# Fitting a minibinder to the surface of BrxF

How does a small protein hold on to a surface where leucines lie among acids, arginines and histidines? Covering hydrophobic groups is generally favorable, but any polar group covered along with them gives up water and needs a new partner. That was the problem posed by this site on BrxF, a BREX-3 system P-loop-containing protein from Candidatus Chloroploca.

The target sequence, possibly one domain of the protein: MAVRREGTLVQHSHLLFSLERFLAVQPYYPCCILAHPDLRQLHEAAAIIRAHYDWPVLSLGAVLSEALRDVVPHQRAQTTHAVLCAALSPVAPGPLLCGEIDLLFEPSLQLDPLRLLREVSRSATIIVLWPGTILAGTLAYAVPAHHHYRTWRSTDLMAECVVSL

The 75-residue starting binder: QRRRSKPMFVGEYSKEEIKELFKKFASNEKEKKAAKEIIKEIKKIDDDDYNIELLILLHKYPPFFKSIIYYISEQ

Backbone model:
């Protein structure tokens, strides 16, 4: 028997309720993961948040690309943390939306993207538009067929810090 | 088949395919001039680091990046 979900629409009230729970709990790592594998759904979620909260948006891809473009490839790994911290500084203490995070998953950067995002969130509250899923206690980037597919156990994350869109 | 990844792995697209997308999405003379420069830069990308270098290049032009990424994600 097939179970049908109502449309692909991001539930406006579910999203905003989830964000209010996140903000109220004041976690040590104020980093909220908003997960959906479809880029259009992440874009729609960002639009809803911007309309309601008017928080700034930061493209991590644009920030990193500008900083890394002139860095020799073998030195890029050690630059990324500082670049992100510098980008967050003008908008501290947040909140802000962080999107376009795909560069963090490049193997040559040798990063743990989730750990990195949580560490930089000590400077400013971030809401991360995460292209992936939360499934049975596992946070995934991308889908299994993707060349950079990665998973984390969500047991280290507070329930209020992960939202499945 | 190779366009089933989400989020996009832009490195599945050849240099020629990406060049054609830049030409497709350039809609005025300023954008056409920018597309010519990007096409020259694509030629210089090292095959060993193709995906990261292509992502870095795509972000240099945010309107093209968004157009190309959304187009690819729907294929």
């Amino acid at each position: 028997m097939a179970v049908r979900r109502e449309g692909t629409l991001v539930q406006h009230s579910h999203l905003l309720f989830s964000l209010e729970r996140f903000l109220a709990v004041q976690p040590y790592y104020p980093c909220c993961i908003l997960a959906h594998p479809d880029l259009r759904q992440l874009h729609e979620a960002a639009a809803i948040i911007r309309a309601h909260y008017d928080w700034p948006v930061l493209s991590l891809g644009a920030v990193l690309s500008e900083a890394l473009r002139d860095v020799v490839p073998h030195q890029r790994a050690q630059t990324t943390h500082a670049v992100l911290c510098a980008a967050l500084s003008p908008v501290a203490p947040g909140p802000l939306l962080c999107g376009e995070i795909d560069l963090l998953f490049e193997p040559s950067l040798q990063l743990d993207p989730l750990r990195l995002l949580r560490e930089v969130s000590r400077s400013a509250t971030i809401i991360v538009l995460w292209p992936g899923t939360i499934l049975a206690g596992t946070l995934a980037y991308a889908v299994p067929a993707h060349h950079h597919y990665r998973t984390w156990r969500s047991t280290d994350l507070m329930a209020e810090c992960v939202v499945s869109l | 088949q190779r366009r089933r990844s989400k989020p996009m792995f832009v490195g599945e697209y050849s240099k020629e395919e990406i060049k054609e997308l830049f030409k497709k999405f350039a809609s005025n003379e300023k954008e056409k001039k920018a597309a010519k420069e990007i096409i020259k830069e694509i030629k210089k990308i090292d095959d060993d680091d193709y995906n990261i270098e292509l992502l870095i290049l795509l972000h240099k032009y945010p309107p093209f990046f968004k157009s190309i990424i959304y187009y690819i994600s729907e294929q």

All structures and binding effects here were predicted by a model, and experiments might tell a different story.

At the start, the binder's third helix lay across target S65, R69, L103 and E106. Its fourth helix reached target L39, R40 and E100, and its N-terminal loop ran beside target H146, H147 and H148. Each variant was built from the best design so far and compared with it.

## The third helix and target L103

We began with I56M, in the binder's third helix, which was expected to enhance affinity. Isoleucine had rested against target S65, R69 and L103, with a backbone hydrogen bond to R69. Methionine kept only S65 and L103, but nearby, binder H59 gained a hydrogen bond to target D102 and contact with L103. A flexible, unbranched side chain may have let the helix settle more comfortably. The change was carried forward.

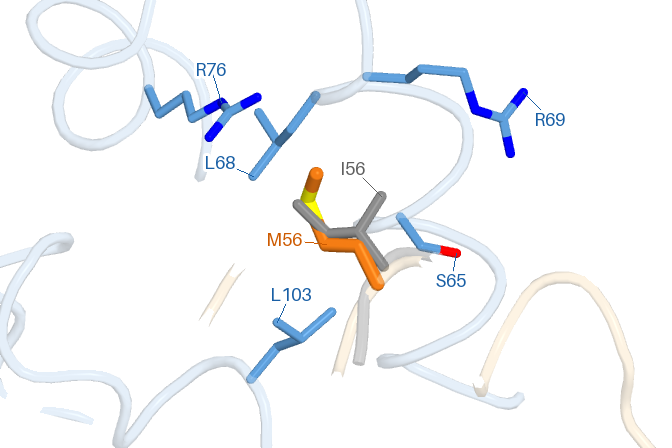
I56M beside target S65, R69 and L103, with the old side chain in gray, the new one in orange and target residues in blue. In every panel, a dashed line is a polar contact in that particular model; some don't hold up in repeat predictions, and the text doesn't count them.

Next door, L55H was expected to reduce affinity. Like leucine, histidine touched target D102 and L103, and it added a hydrogen bond to E106. However, the binder moved, and its H59 lost hold of D102 and L103. The new bond probably did not repay that disturbance, and leucine stayed.

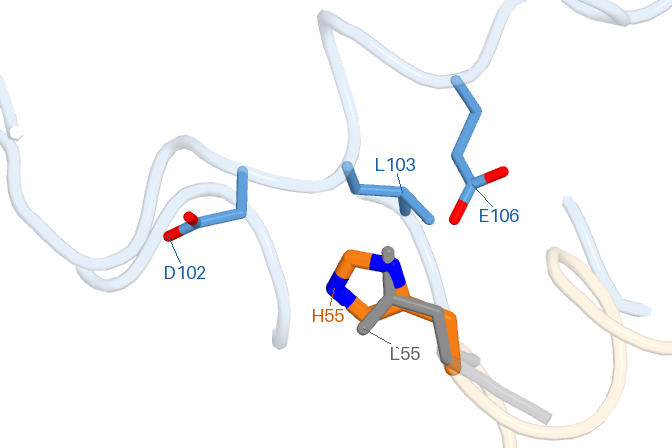
L55H with target D102, L103 and E106.

## The fourth helix and the surrounding fold

For K66R, in the fourth helix, the expectation was enhanced affinity. Lysine by then only grazed target H43, and arginine found no lasting partner on the target. Both are positively charged, and the contacts did not explain the gain. Arginine joined the best design so far.

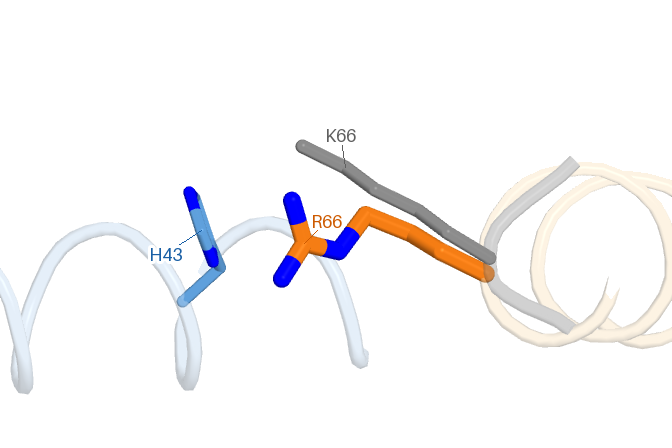
K66R near target H43.

F25A, in the first helix, was expected to reduce affinity sharply, and the model could no longer place the binder reliably. The phenylalanine had made no persistent contact with the target. Its ring may have supported the binder's own fold, which a methyl group could hardly do as well. F25 was retained.

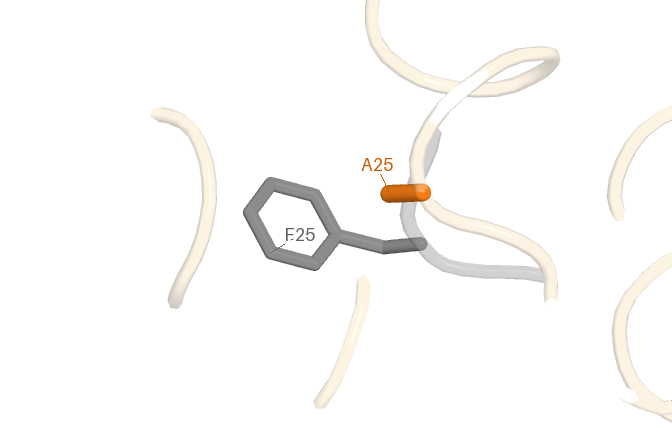
F25A, with the variant laid onto the earlier design's pose and no target residue close enough to draw.

The next variant paired H59G in the third helix with F65Y in the fourth, and was expected to reduce affinity greatly. Binder H59 had touched target G61, D102 and L103 and hydrogen-bonded to D102, while binder F65 had leaned on E100 and D102. With no trustworthy pose for the new complex, I could not divide the blame from this variant alone. The pair was dropped.

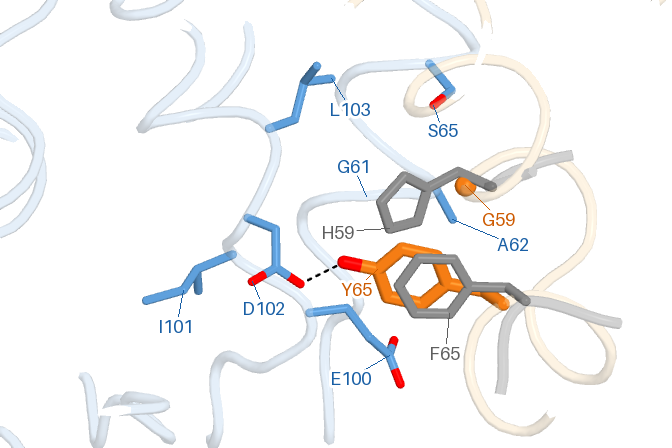
H59G and F65Y with target G61, E100, D102 and L103.

## The histidine loop and the central patch

Combining F9D in the N-terminal loop with N51S in the third helix was expected to reduce affinity. Phenylalanine had spread across target H146, H147 and H148. Aspartate hydrogen-bonded to H146 and H147 but left H148 behind. Serine hydrogen-bonded to target E106, which asparagine had merely brushed. These polar links apparently did not make up for what was lost, and neither change was kept.

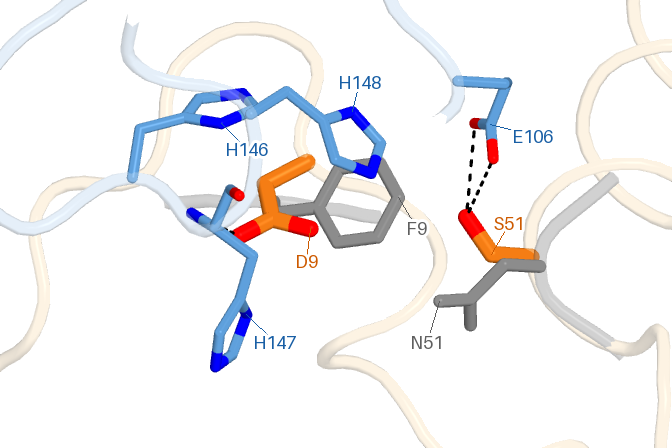
F9D and N51S with target E106, H146, H147 and H148.

On its own, H59G was expected to reduce affinity substantially. The histidine's contacts with target G61, D102 and L103 disappeared, including the hydrogen bond to D102, leaving a backbone hydrogen bond to target A62. Glycine cannot fill space or offer a side-chain donor to an acid, and it tends to destabilize helices. This change was discarded, and it could by itself account for much of the earlier loss with F65Y.

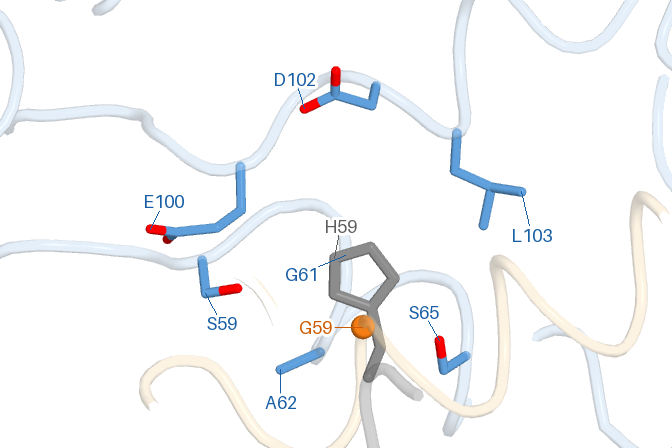
H59G with target G61, A62, D102 and L103.

Taken alone, F9D was expected to bring a large reduction in affinity. Aspartate touched target H146 and hydrogen-bonded to both the side chain and backbone of H147, but again did not reach H148. A small charged group, costly to strip of water, seemed a poor substitute for a broad ring. The milder loss in the paired variant suggested that N51S had compensated in part, although it was never tested separately. Phenylalanine remained.

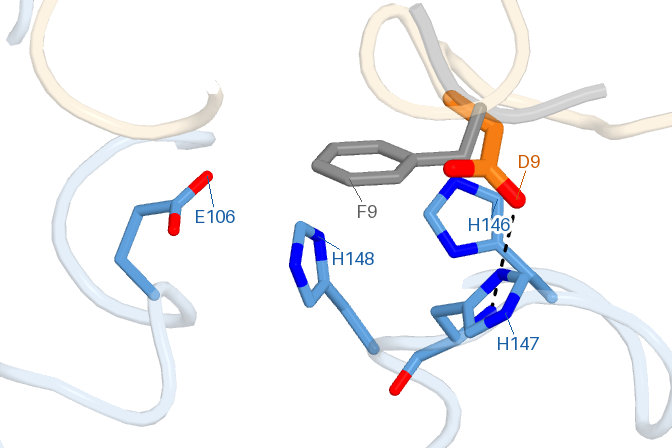
F9D with target H146, H147 and H148.

At the same position, F9H was also expected to reduce affinity. Histidine left the target's three histidines for A145, hydrogen-bonding to its backbone. The binder was repositioned, and its F65 lost target E100 and D102. Together with the aspartate results, this suggested that position 9 needed a large nonpolar face, which a smaller polar ring could not supply. The variant was set aside.

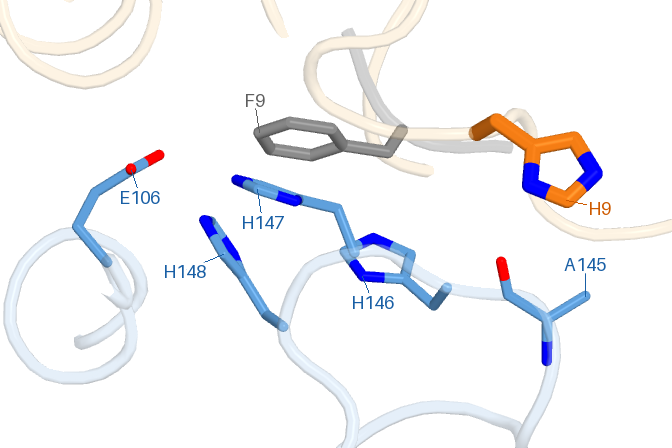
F9H with target A145, H146, H147 and H148.

Back in the third helix, I52Q was expected to reduce affinity severely. Isoleucine had nestled against target E106 and L109. Glutamine hydrogen-bonded to R76, S108 and, through the backbone, E106, and it touched L103, but it gave up L109. The binder settled differently, and its H59 lost the bond to target D102. Hydrophobic fit probably mattered more here than added polar bonds, and isoleucine was kept.

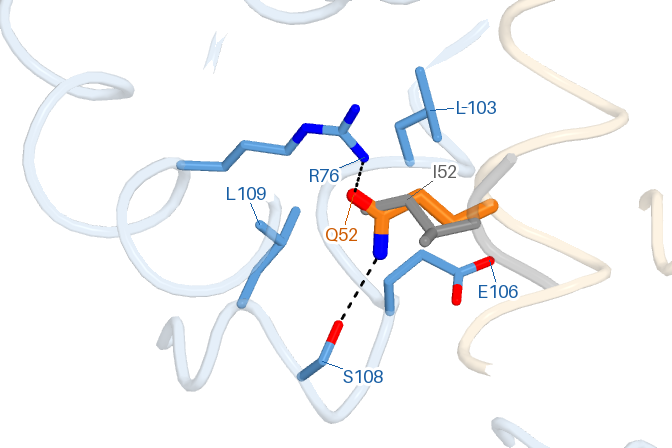
I52Q with target R76, L103, E106, S108 and L109.

In the N-terminal loop, E12G came with an expected reduction in affinity. Glutamate had only skimmed target A145 and H147, and glycine made no regular contact. Binder M8 lost target V143, and binder F65 lost D102. With so little direct contact at stake, an effect on the loop's shape was plausible but unproven. E12 stayed.

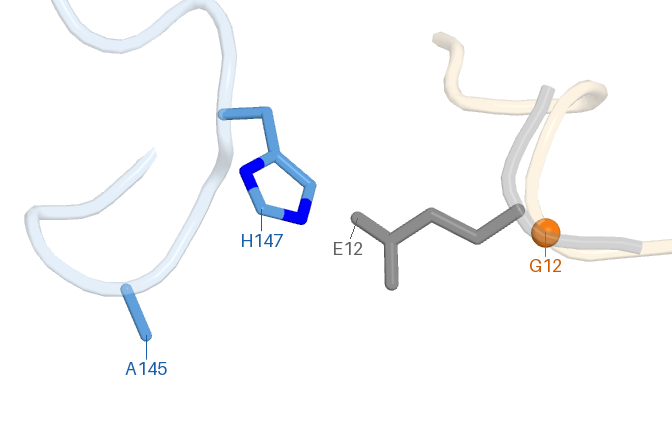
E12G near target A145 and H147.

## The acidic pair, target E100 and D102

Shrinking a fourth-helix side chain with F65L was expected to reduce affinity. Phenylalanine had lain against target E100 and D102, whereas leucine just reached E100. The ring's length and flat face apparently mattered, and leucine was not adopted.

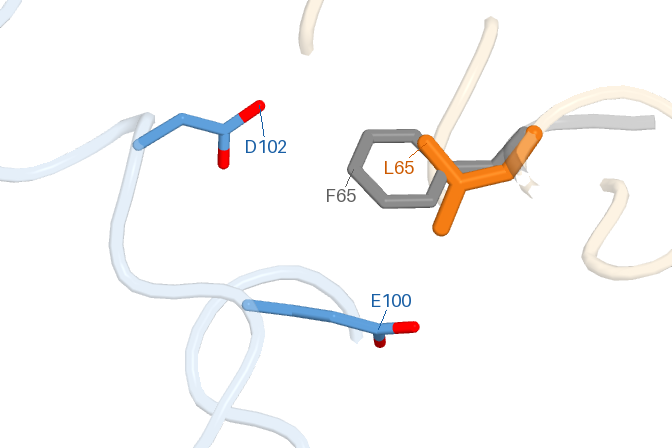
F65L with target E100 and D102.

F65Y together with I69N, both in the fourth helix, was expected to enhance affinity. Tyrosine preserved the ring's contacts with target E100 and D102 and added a hydrogen bond to D102, a natural partner for a hydroxyl. Isoleucine had been only marginally in touch with target L39, and asparagine was similarly peripheral to L39 and D102. Elsewhere, binder M8 gained target A145 and H146, including a backbone hydrogen bond, while binder H59 lost L103. The tyrosine offered a tempting explanation, but neither change was tested alone. Both were carried forward.

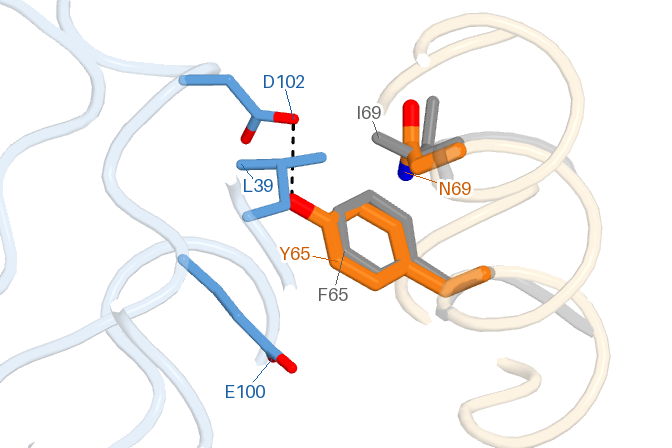
F65Y and I69N with target L39, E100 and D102.

## Along the binder's N-terminal loop

S5T was expected to leave affinity essentially unchanged. Neither serine nor threonine engaged the target consistently, so the extra methyl group presumably had little to act on. The best design so far kept serine.

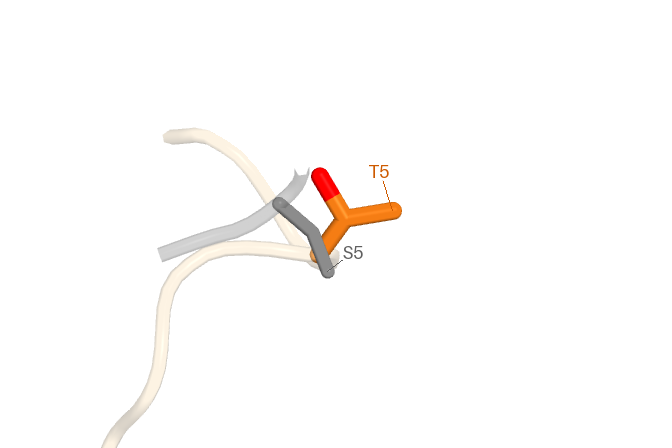
S5T, with no target residue close enough to draw.

With K6G and M8I together, affinity was expected to be much reduced. Lysine had no stable partner on the target, while glycine formed a backbone hydrogen bond with target P37. Methionine had contacted target V143, A145 and H146, with a backbone hydrogen bond to H146, but isoleucine only glanced off D102 and H146. Binder N51 also lost its hydrogen bond to target H147. The branched side chain, the more flexible backbone or both may have dislodged the loop, and the pair was rejected.

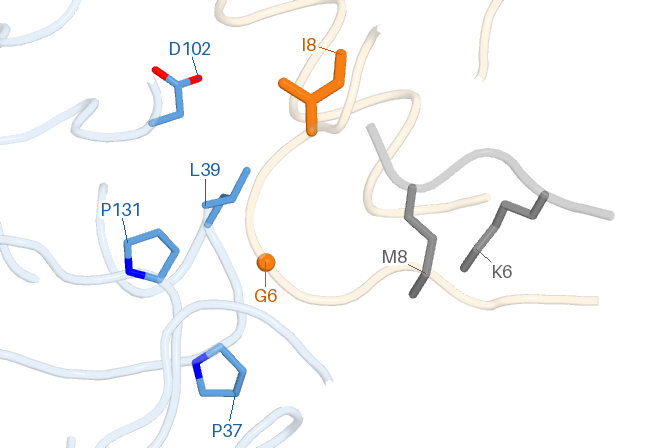
K6G and M8I with target P37, L39, D102 and P131, the old binder laid onto the new pose.

E12L was expected to reduce affinity by a wide margin. Glutamate had no sustained target contact in this design, and leucine gained one with H147. However, binder M8 moved toward target P131 and A142, losing V143, A145 and its backbone bond to H146. Since both glycine and leucine had displaced M8, the glutamate may have helped to position the loop indirectly. It was retained.

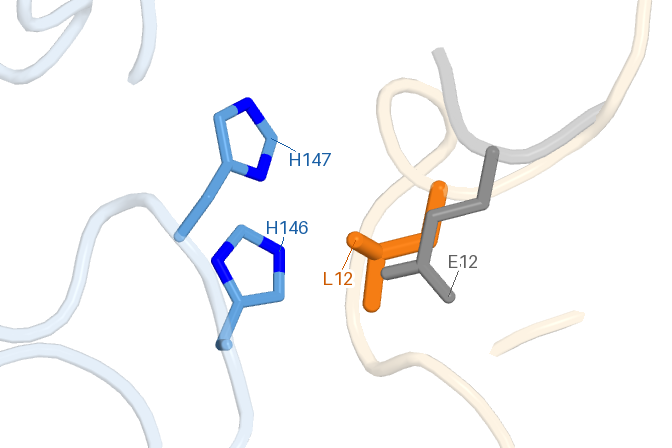
E12L with target H146 and H147.

## The interface as a whole

The best design overall carried I56M, F65Y, K66R and I69N. It was expected to have much higher affinity than the starting binder, and its interface was predicted with confidence.

The final sequence: QRRRSKPMFVGEYSKEEIKELFKKFASNEKEKKAAKEIIKEIKKIDDDDYNIELLMLLHKYPPFYRSINYYISEQ

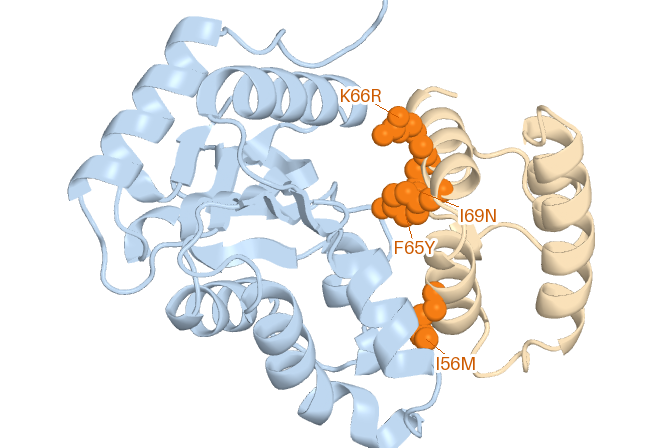
The whole final complex, with the target in pale blue, the binder in pale orange and the side chains that differ from the start as orange spheres.

At the center, the predictions favored nonpolar side chains around target L103: isoleucine at binder position 52, leucine at 55 and methionine at 56, which in the final model also reached target L68 and R76. Beside the target's acids, they favored rings able to donate a hydrogen bond to D102, namely histidine at binder position 59 and tyrosine at 65, the latter alongside I69N. Along the target's histidine loop, they favored phenylalanine at binder position 9, with M8 beside it. Salt bridges from binder E53 to target R76 and from binder E74 to target R40 completed the interface, along with binder Y70 against target L39 and R40, although these positions were never varied.

The predictions argued against trading nonpolar contact for extra hydrogen bonds at binder positions 9, 52 and 55, and against shrinking the side chains at 59 and 65. They also favored keeping binder F25 and E12 and the arginine at 66, all of which mattered despite having little or no contact with the target.